# A minibinder against a DUF4440 domain-containing protein from Hyphomicrobiales

Target sequence: MPNLKEHILALEKSLMTPELRWSADALESVLSPDFREFGRSGLASGYRDTIAHLTSEVTPLDMTIDDFELAMVSDTVALATYRSTRRLDGGDRLESLRSSIWRRDEDGEWRMVFHQGTPARTA

Starting binder, 94 residues: DKKKFYQLAVYFEKNQADDVKKALKLVVDFDDNAKKYKIGKNLVVSFDDKNGILAVRATEDKVDEIKKVLKSKVKGLEIIKRKGDDYAFLFSDN

Predicted structure:
Amino acid sequence: MPNLKEHILALEKSLMTPELRWSADALESVLSPDFREFGRSGLASGYRDTIAHLTSEVTPLDMTIDDFELAMVSDTVALATYRSTRRLDGGDRLESLRSSIWRRDEDGEWRMVFHQGTPARTA
Amino acid sequence: DKKKFYQLAVYFEKNQADDVKKALKLVVDFDDNAKKYKIGKNLVVSFDDKNGILAVRATEDKVDEIKKVLKSKVKGLEIIKRKGDDYAFLFSDN
Repeated sequence: MPNLKEHILALEKSLMTPELRWSADALESVLSPDFREFGRSGLASGYRDTIAHLTSEVTPLDMTIDDFELAMVSDTVALATYRSTRRLDGGDRLESLRSSIWRRDEDGEWRMVFHQGTPARTA
Repeated sequence: DKKKFYQLAVYFEKNQADDVKKALKLVVDFDDNAKKYKIGKNLVVSFDDKNGILAVRATEDKVDEIKKVLKSKVKGLEIIKRKGDDYAFLFSDN
């Protein structure tokens, strides 16, 4: 079996794909019903609002993850932290520092409970 | 160059789903059997009756037209209009 760090990283990457982002059923399999997000824009949103935003997207996300780390908070709760780079039309890039709380639910599946993005400072 | 796009999020109860879909059809022509519609580059509609969500991405004029019709035809909807850009990140909302 893949280690948990590799598993959670794969889930984070999958949430960057149209296959998950554009499907409410797929999002339900990965997001906890009590999911919340503080976005890099400063907007707070919840489970239903997040689904509404993602399933109304029209352009595939061009995003990469660097510096991925996973820290176990407990046997069933993990903190993921990483840097993301989004490539925009015209070649501009948005860099963010990100954190996610993942929880293993009673069915054994890991689901995202919380996500936060923060604009990254340039070096 | 680029048109400004807006998002409209409409939250409804399970027993309102048919009324919301009926009202939506007054202003959007879409396939009854699909859950997500890309009706053109300027209009995306996602209808999720399981979670009670209608999501629209369109020009402001179209979003306002849809909002007006929904409010006139279905009582008690929670409707939120936001500026949208072409794409926001992962789980961030713009």

The site on the target included a helical stretch from Tyr47 to Ser56, a patch around Trp22, Asp25 and Glu28, and a largely hydrophobic pocket lined by Leu15, Met16, Met63 and His115. All structures and binding effects were computed, and none was measured. Swaps below were made in the binder, and their contact partners were target residues.

## The binder's C-terminal loop and the pocket

Round 1 applied K50R, R82M and D93E to the starting design, which could not be placed reliably on the target and so had no assignable contacts. The predicted effect was negative. The variant's placement was also uncertain, leaving no structural explanation.

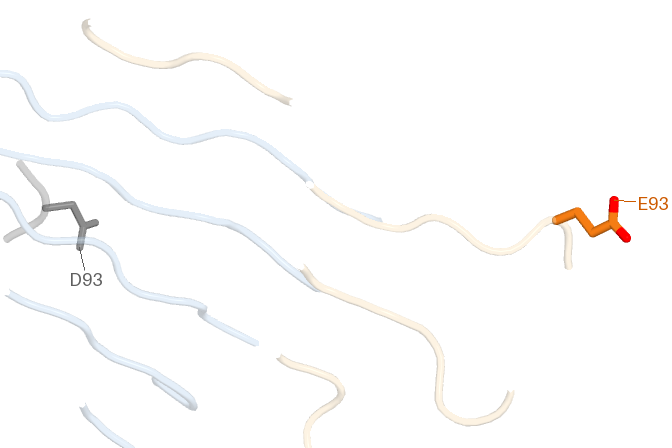
Close-up of D93E, with the old side chain gray and the new one orange; target residues, blue in other close-ups, are too distant to be drawn. Here and below, any dashes link polar atoms that lie close in one sampled model; the description keeps to bonds found in a majority of the models.

Round 2 made the single swap S92N, again at a position without known contacts. Computed binding went up, and this became the best design so far. Asn92 hydrogen-bonded to the target's Glu57 and Arg86 and rested against Leu61. Its amide reaches farther than a serine hydroxyl and both donates and accepts hydrogen bonds, which probably helped anchor the loop.

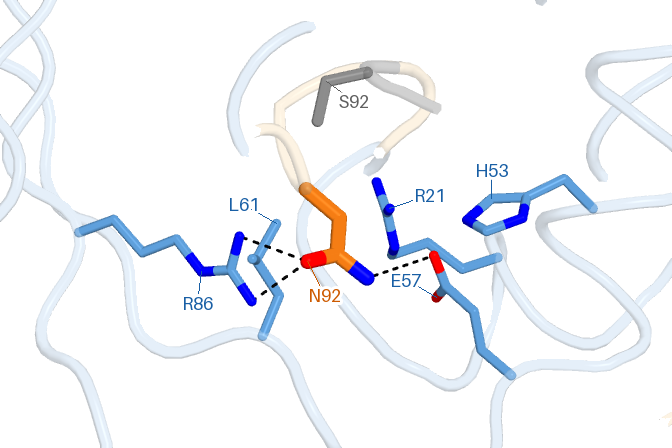
S92N beside target Glu57, Leu61 and Arg86.

Round 3 combined K36R, D64S and F91Y. Lys36 had hydrogen-bonded to the backbone of target Trp22 and Thr55, Asp64 had no lasting contact, and Phe91 filled the pocket. The predicted effect was strongly positive, and all three swaps were carried forward. Arg36 lay against Trp22 and bonded to the backbone of Thr55 and Glu57, while Tyr91 stayed in the pocket and added a hydrogen bond to Glu12. Ser64 made no steady contact, and binder Glu78 gained a salt bridge to target Arg48. Either new hydrogen bond might have helped, but the credit could not be divided.

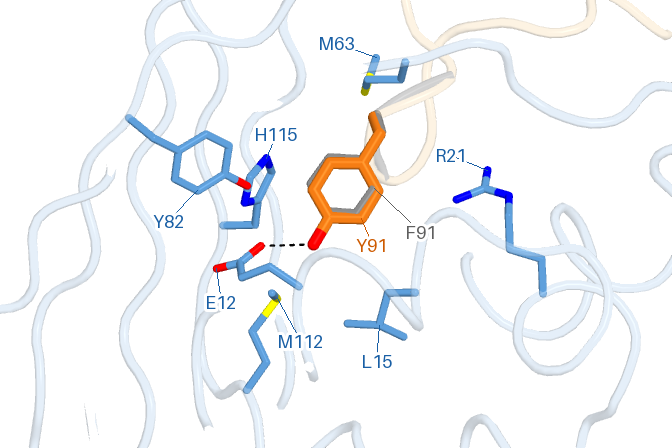
F91Y among target Glu12, Leu15, Met63 and His115.

## Strands and loops facing the target's helices

In round 4, A9V changed a strand residue that grazed target Ala52, and N42G a loop residue with no stable partner. Computed binding fell sharply. Val9 sat more closely against Ala52 and Gly42 brushed Val58, but the link between binder Glu78 and target Arg48 disappeared. Valine may have displaced the sheet, or glycine loosened the loop.

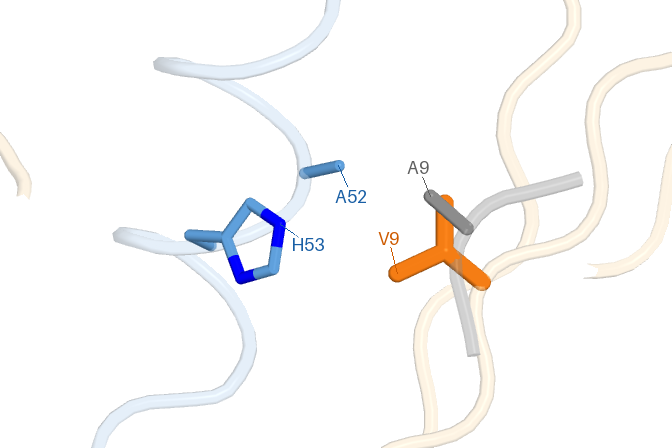
A9V next to target Ala52 and His53.

Round 5 introduced R36F, V44H and A88L. Arg36 had engaged the target's Trp22 and nearby backbone, Val44 had touched Ser56, and Ala88 had touched Leu43. The predicted effect was strongly negative. Phe36 only skimmed Ser23, His44 met Val58, and Leu88 remained against Leu43. A phenyl ring cannot donate hydrogen bonds to backbone carbonyls, a plausible cost, although the other swaps also added bulk.

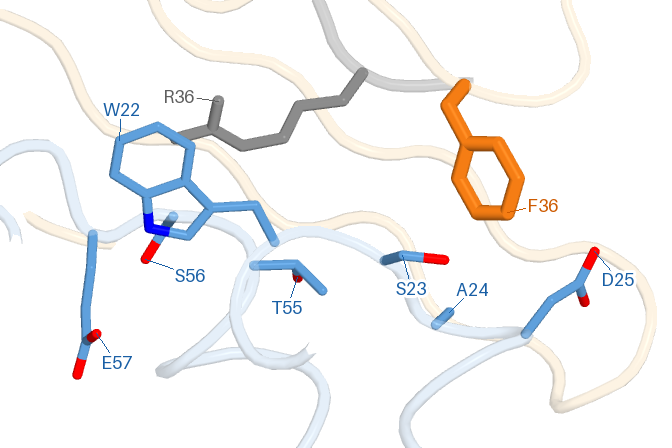
R36F near target Trp22, Ser23, Thr55 and Glu57.

Round 6 tested K35N, S46L and L90M. Lys35 had formed a salt bridge with target Asp25, and Ser46 a hydrogen bond with Thr55. Leu90 had nestled among Leu15, Thr50, Leu54 and His115, its backbone bonded to Arg21 and Glu37. Computed binding dropped steeply, and the model no longer settled on a placement. Losing a charge, losing a hydroxyl or reshaping a buried side chain could each have been responsible.

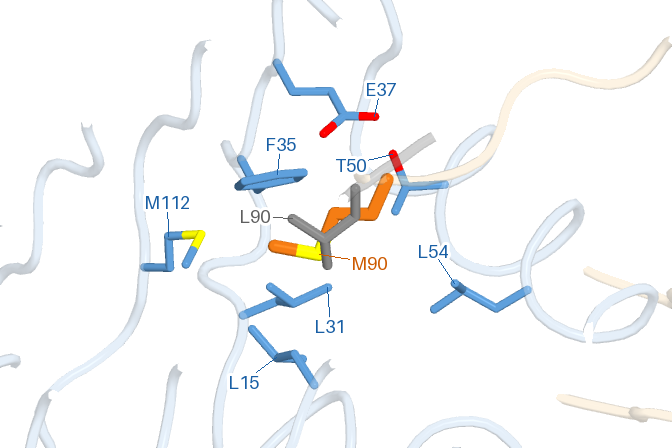
L90M among target Leu15, Thr50, Leu54 and Met112.

Round 7 brought Y11A, N51K and D93S. Tyr11 had leaned on target Arg48 and hydrogen-bonded to Asp49, while Asn51 lightly touched Glu28, Tyr47 and Ile51. Asp93 had paired with Arg98 and contacted Arg40 and Arg86, despite the like-charged Glu37 nearby. The predicted effect was heavily negative, with no dependable arrangement of the complex. Removing a ring and a salt bridge from separate parts of the interface probably cost too much anchoring.

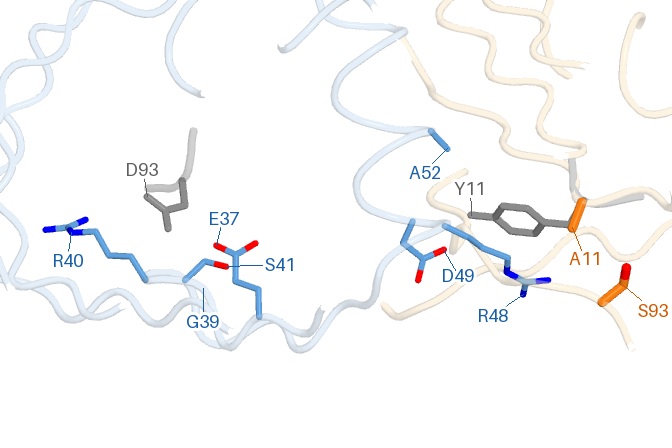
D93S and Y11A with target Glu37, Arg40, Arg48 and Asp49.

Round 8 paired K50L, at a lysine then without a steady partner, with L90I, at the leucine lodged against target Leu15 and Leu54. Computed binding went far down, and the binder's position became uncertain. Isoleucine branches nearer the backbone than leucine and may have fitted poorly. With round 6, this suggested a demand for leucine's shape, though neither round changed position 90 alone.

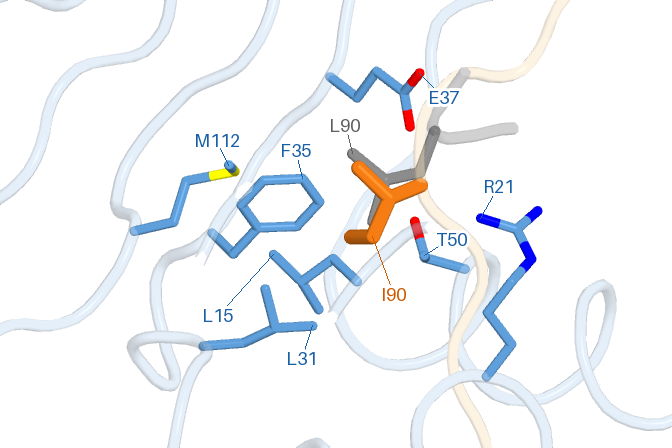
L90I among target Leu15, Phe35, Thr50 and Met112.

## The acidic patch and the pocket rim

Round 9 combined D49A, N51F and Y87L. Binder Asp49 had no persistent contact, Asn51 reached only the edges of target Glu28, Tyr47 and Ile51, and Tyr87 grazed Ser41, His53 and Arg86. The predicted effect was positive, making this the best design so far. Phe51 spread across target Ala24, Asp25, Glu28 and Ile51, Leu87 settled against His53, and Ala49 had no steady partner. The ring's broader coverage was a likely contributor, as perhaps was removing a negative charge near an acidic patch.

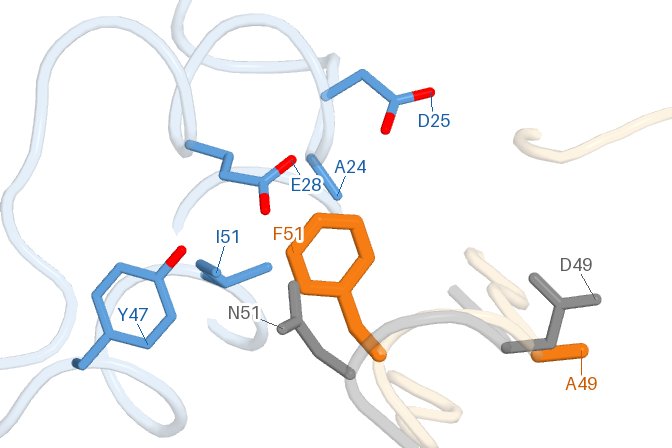
N51F and D49A with target Ala24, Asp25, Glu28 and Ile51.

Round 10 used Y91F alone, removing the hydroxyl that bonded to target Glu12 from the ring in the pocket. Computed binding was essentially unchanged, and Tyr91 was retained. Phe91 kept the contacts with Leu15, Met16, Leu61, Met63, Arg98 and His115. The hydroxyl therefore seemed dispensable here, hinting that the gain in round 3 owed more to another swap, perhaps K36R.

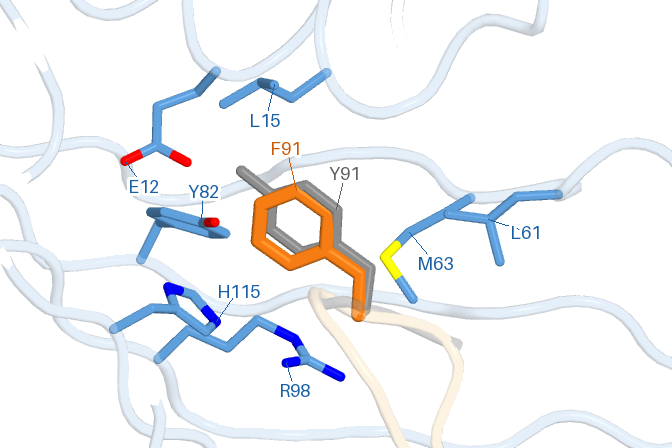
Y91F among target Glu12, Leu15, Met63 and His115.

## Contacts around the target's Trp22 and Val58

Round 11 placed prolines with K38P and G40P. Lys38, in a strand, had just reached target Val58, and Gly40, in the following loop, had no regular partner. A large negative effect was predicted. Neither proline held a contact, and binder Phe51 lost touch with target Ile51. Proline lacks a backbone NH and restricts backbone angles, so distortion of the binder was a likely cause.

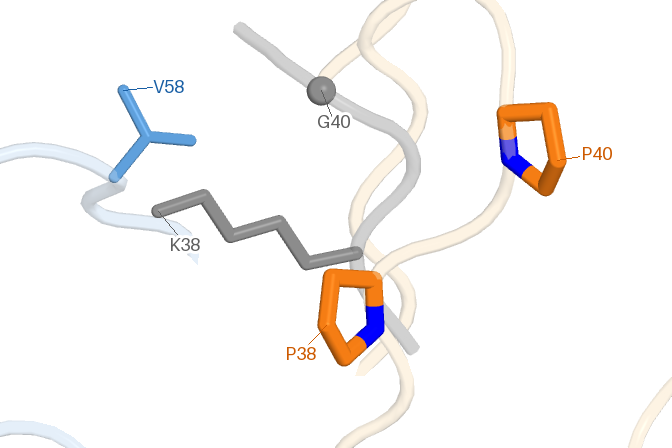
K38P and G40P near target Val58.

In round 12, Y11N replaced the ring lying over target Arg48, Asp49 and Ala52, and R36F replaced the arginine beside Trp22. Computed binding declined greatly, and no trustworthy placement remained. Both positions had also been changed in earlier large losses, consistent with a need for Tyr11's surface and a hydrogen-bond donor at 36, but their shares were unresolved.

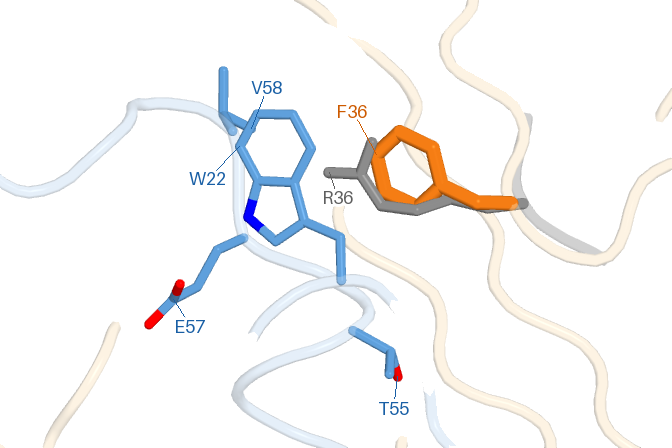
R36F with target Trp22, Thr55, Glu57 and Val58.

Round 13 made R57H and A88G. Arg57 had lain against target Ser56 and Val58, and Ala88 had lightly met Ser41 and Leu43. Computed binding rose, and both swaps entered the best design so far. His57 kept the same partners, and Gly88 only grazed Leu43. The contacts did not explain the gain; a more compact side chain or a freer loop backbone might have eased the fit.

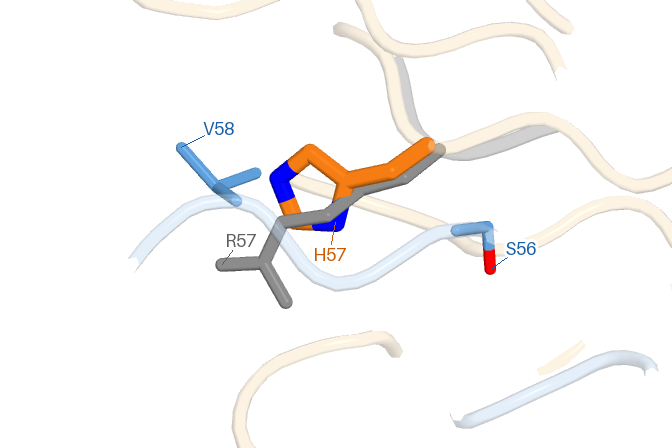
R57H against target Ser56 and Val58.

## Side-chain shape across the interface

Round 14 combined R36K, F51I and Y91W, changing the arginine at target Trp22, the ring over Ala24 and Asp25, and the tyrosine in the pocket. The predicted effect was markedly negative. Lys36 bonded to the backbone of Trp22 and Thr55 but not Glu57, and binder Ile51 shifted toward Tyr47. Trp91 traded the Glu12 bond for bonds to target Tyr82 and His115. Meanwhile binder Phe89, Leu90 and Asn92 each lost contact with a partner, suggesting that the larger ring disturbed the loop, although the other swaps may have contributed.

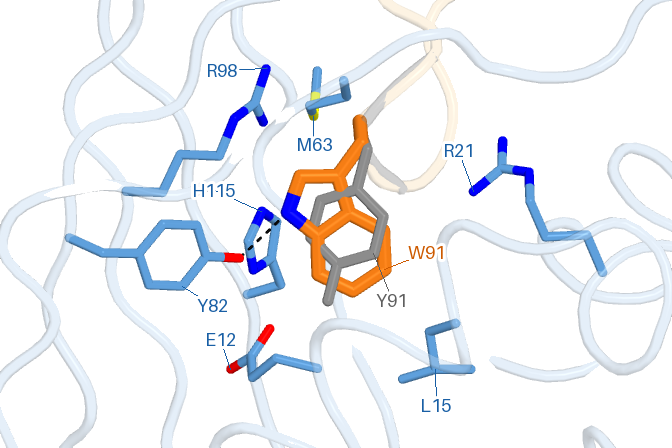
Y91W among target Leu15, Met63, Tyr82 and His115.

Round 15 tried F12Y, K38M and A55G. Phe12 had no consistent contact, Lys38 hydrogen-bonded to the backbone of target Val58, and Ala55 rested on Ala52. Computed binding went down. Tyr12 brushed Arg48, Met38 touched Val58 without the hydrogen bond, and Gly55 only skimmed Ala52 and Ser56. The lost bond or the missing methyl group could have mattered, and glycine also tends to destabilize strands.

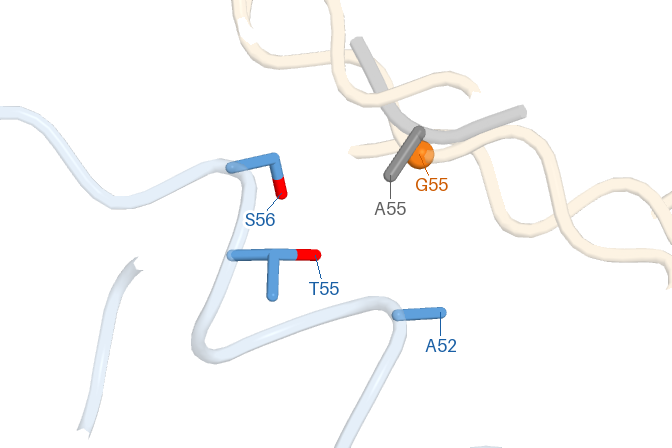
A55G facing target Ala52, Thr55 and Ser56.

Round 16 involved Q7H, F51N and N92S. Gln7 had bonded to target Ser56 and the Ala52 backbone, Phe51 had covered the acidic patch, and Asn92 had bridged Glu57 and Arg86. The predicted effect was negative. His7 kept those bonds and added one to His53, but Asn51 hardly reached Glu28 and Ile51, and Ser92 retained only a backbone bond to Arg86. The two reversions probably outweighed any benefit from histidine, in agreement with rounds 2 and 9.

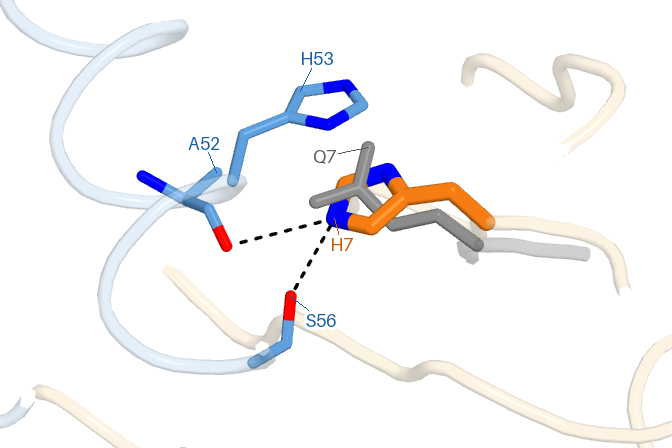
Q7H beside target Ala52, His53 and Ser56.

Round 17 joined F51N with K62L and E78D. Phe51 lay over the acidic patch, Lys62 sat in a helix without a steady partner, and Glu78 now only grazed target Arg48. Computed binding decreased. Asn51 made only glancing contacts, and neither Leu62 nor Asp78 held any. Loss of the ring, shared with round 16, was the simplest explanation.

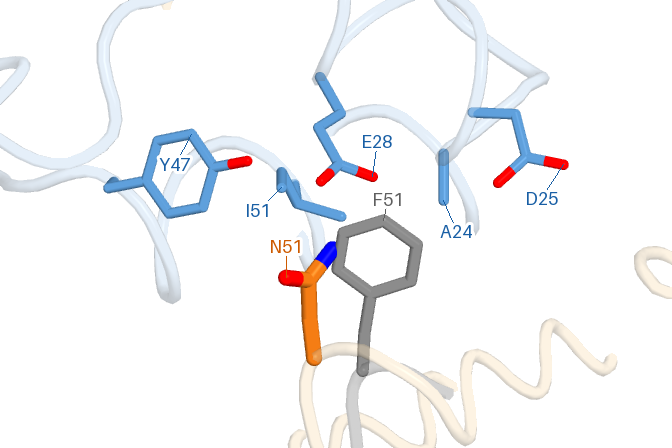
F51N with target Ala24, Asp25, Glu28 and Ile51.

Round 18 applied A9V and H57R, at the alanine just touching target Ala52 and the histidine against Ser56 and Val58. The predicted effect was negative. Val9 pressed on Ala52, Arg57 kept the histidine's partners, and binder Phe51 moved from Asp25 toward Tyr47. As in round 4, valine may have nudged the sheet aside, though a preference for His57 would also fit.

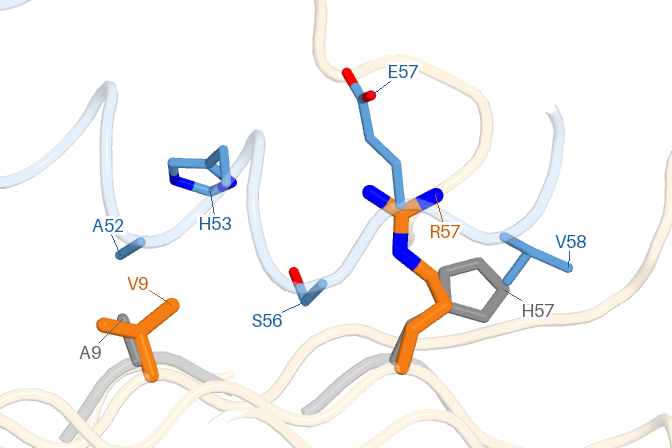
H57R and A9V near target Ala52, Ser56 and Val58.

## The interface as a whole

The best design overall came from round 13 and carried K36R, D49A, N51F, R57H, D64S, Y87L, A88G, F91Y and S92N. Its predicted binding was far above that of the start, and its interface was modelled with confidence.

Final binder: DKKKFYQLAVYFEKNQADDVKKALKLVVDFDDNAKRYKIGKNLVVSFDAKFGILAVHATEDKVSEIKKVLKSKVKGLEIIKRKGDDLGFLYNDN

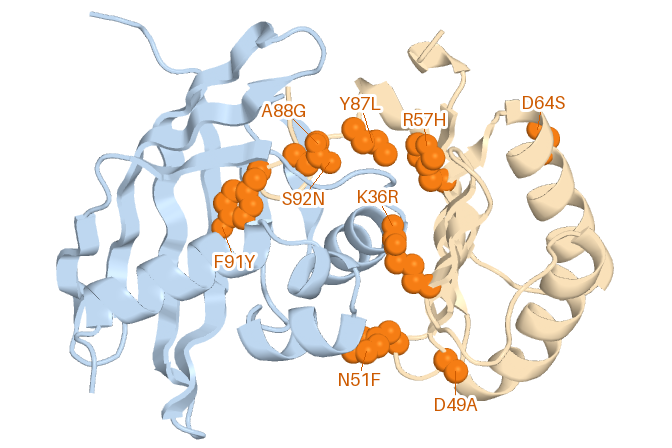
The final complex, with the target pale blue, the binder pale orange and the side chains that differ from the start as orange spheres.

The predictions favored a binder whose C-terminal loop filled the target's pocket, with Phe89 against Leu43 and His53, leucine at 90, and tyrosine or phenylalanine at 91. They also favored Asn92 between target Glu57 and Arg86, and Asp93 paired with Arg98. Along the target's helices, the preferred side chains were arginine at binder position 36 for Trp22 and the nearby backbone, phenylalanine at 51 over Ala24 and Ile51, and tyrosine at 11 beside Arg48 and Asp49. Binder Lys35 and Lys50 complemented the target's acidic patch, Ser46 bonded to Thr55, alanines at 9 and 55 faced Ala52, and His57 met Val58.

The predictions argued against prolines at binder positions 38 and 40, phenylalanine at 36, valine at 9, tryptophan at 91, replacing Leu90, and shrinking the rings at 11 or 51. Only the swaps at 92 and between tyrosine and phenylalanine at 91 were tested alone, so the other preferences remained inferences from combined changes.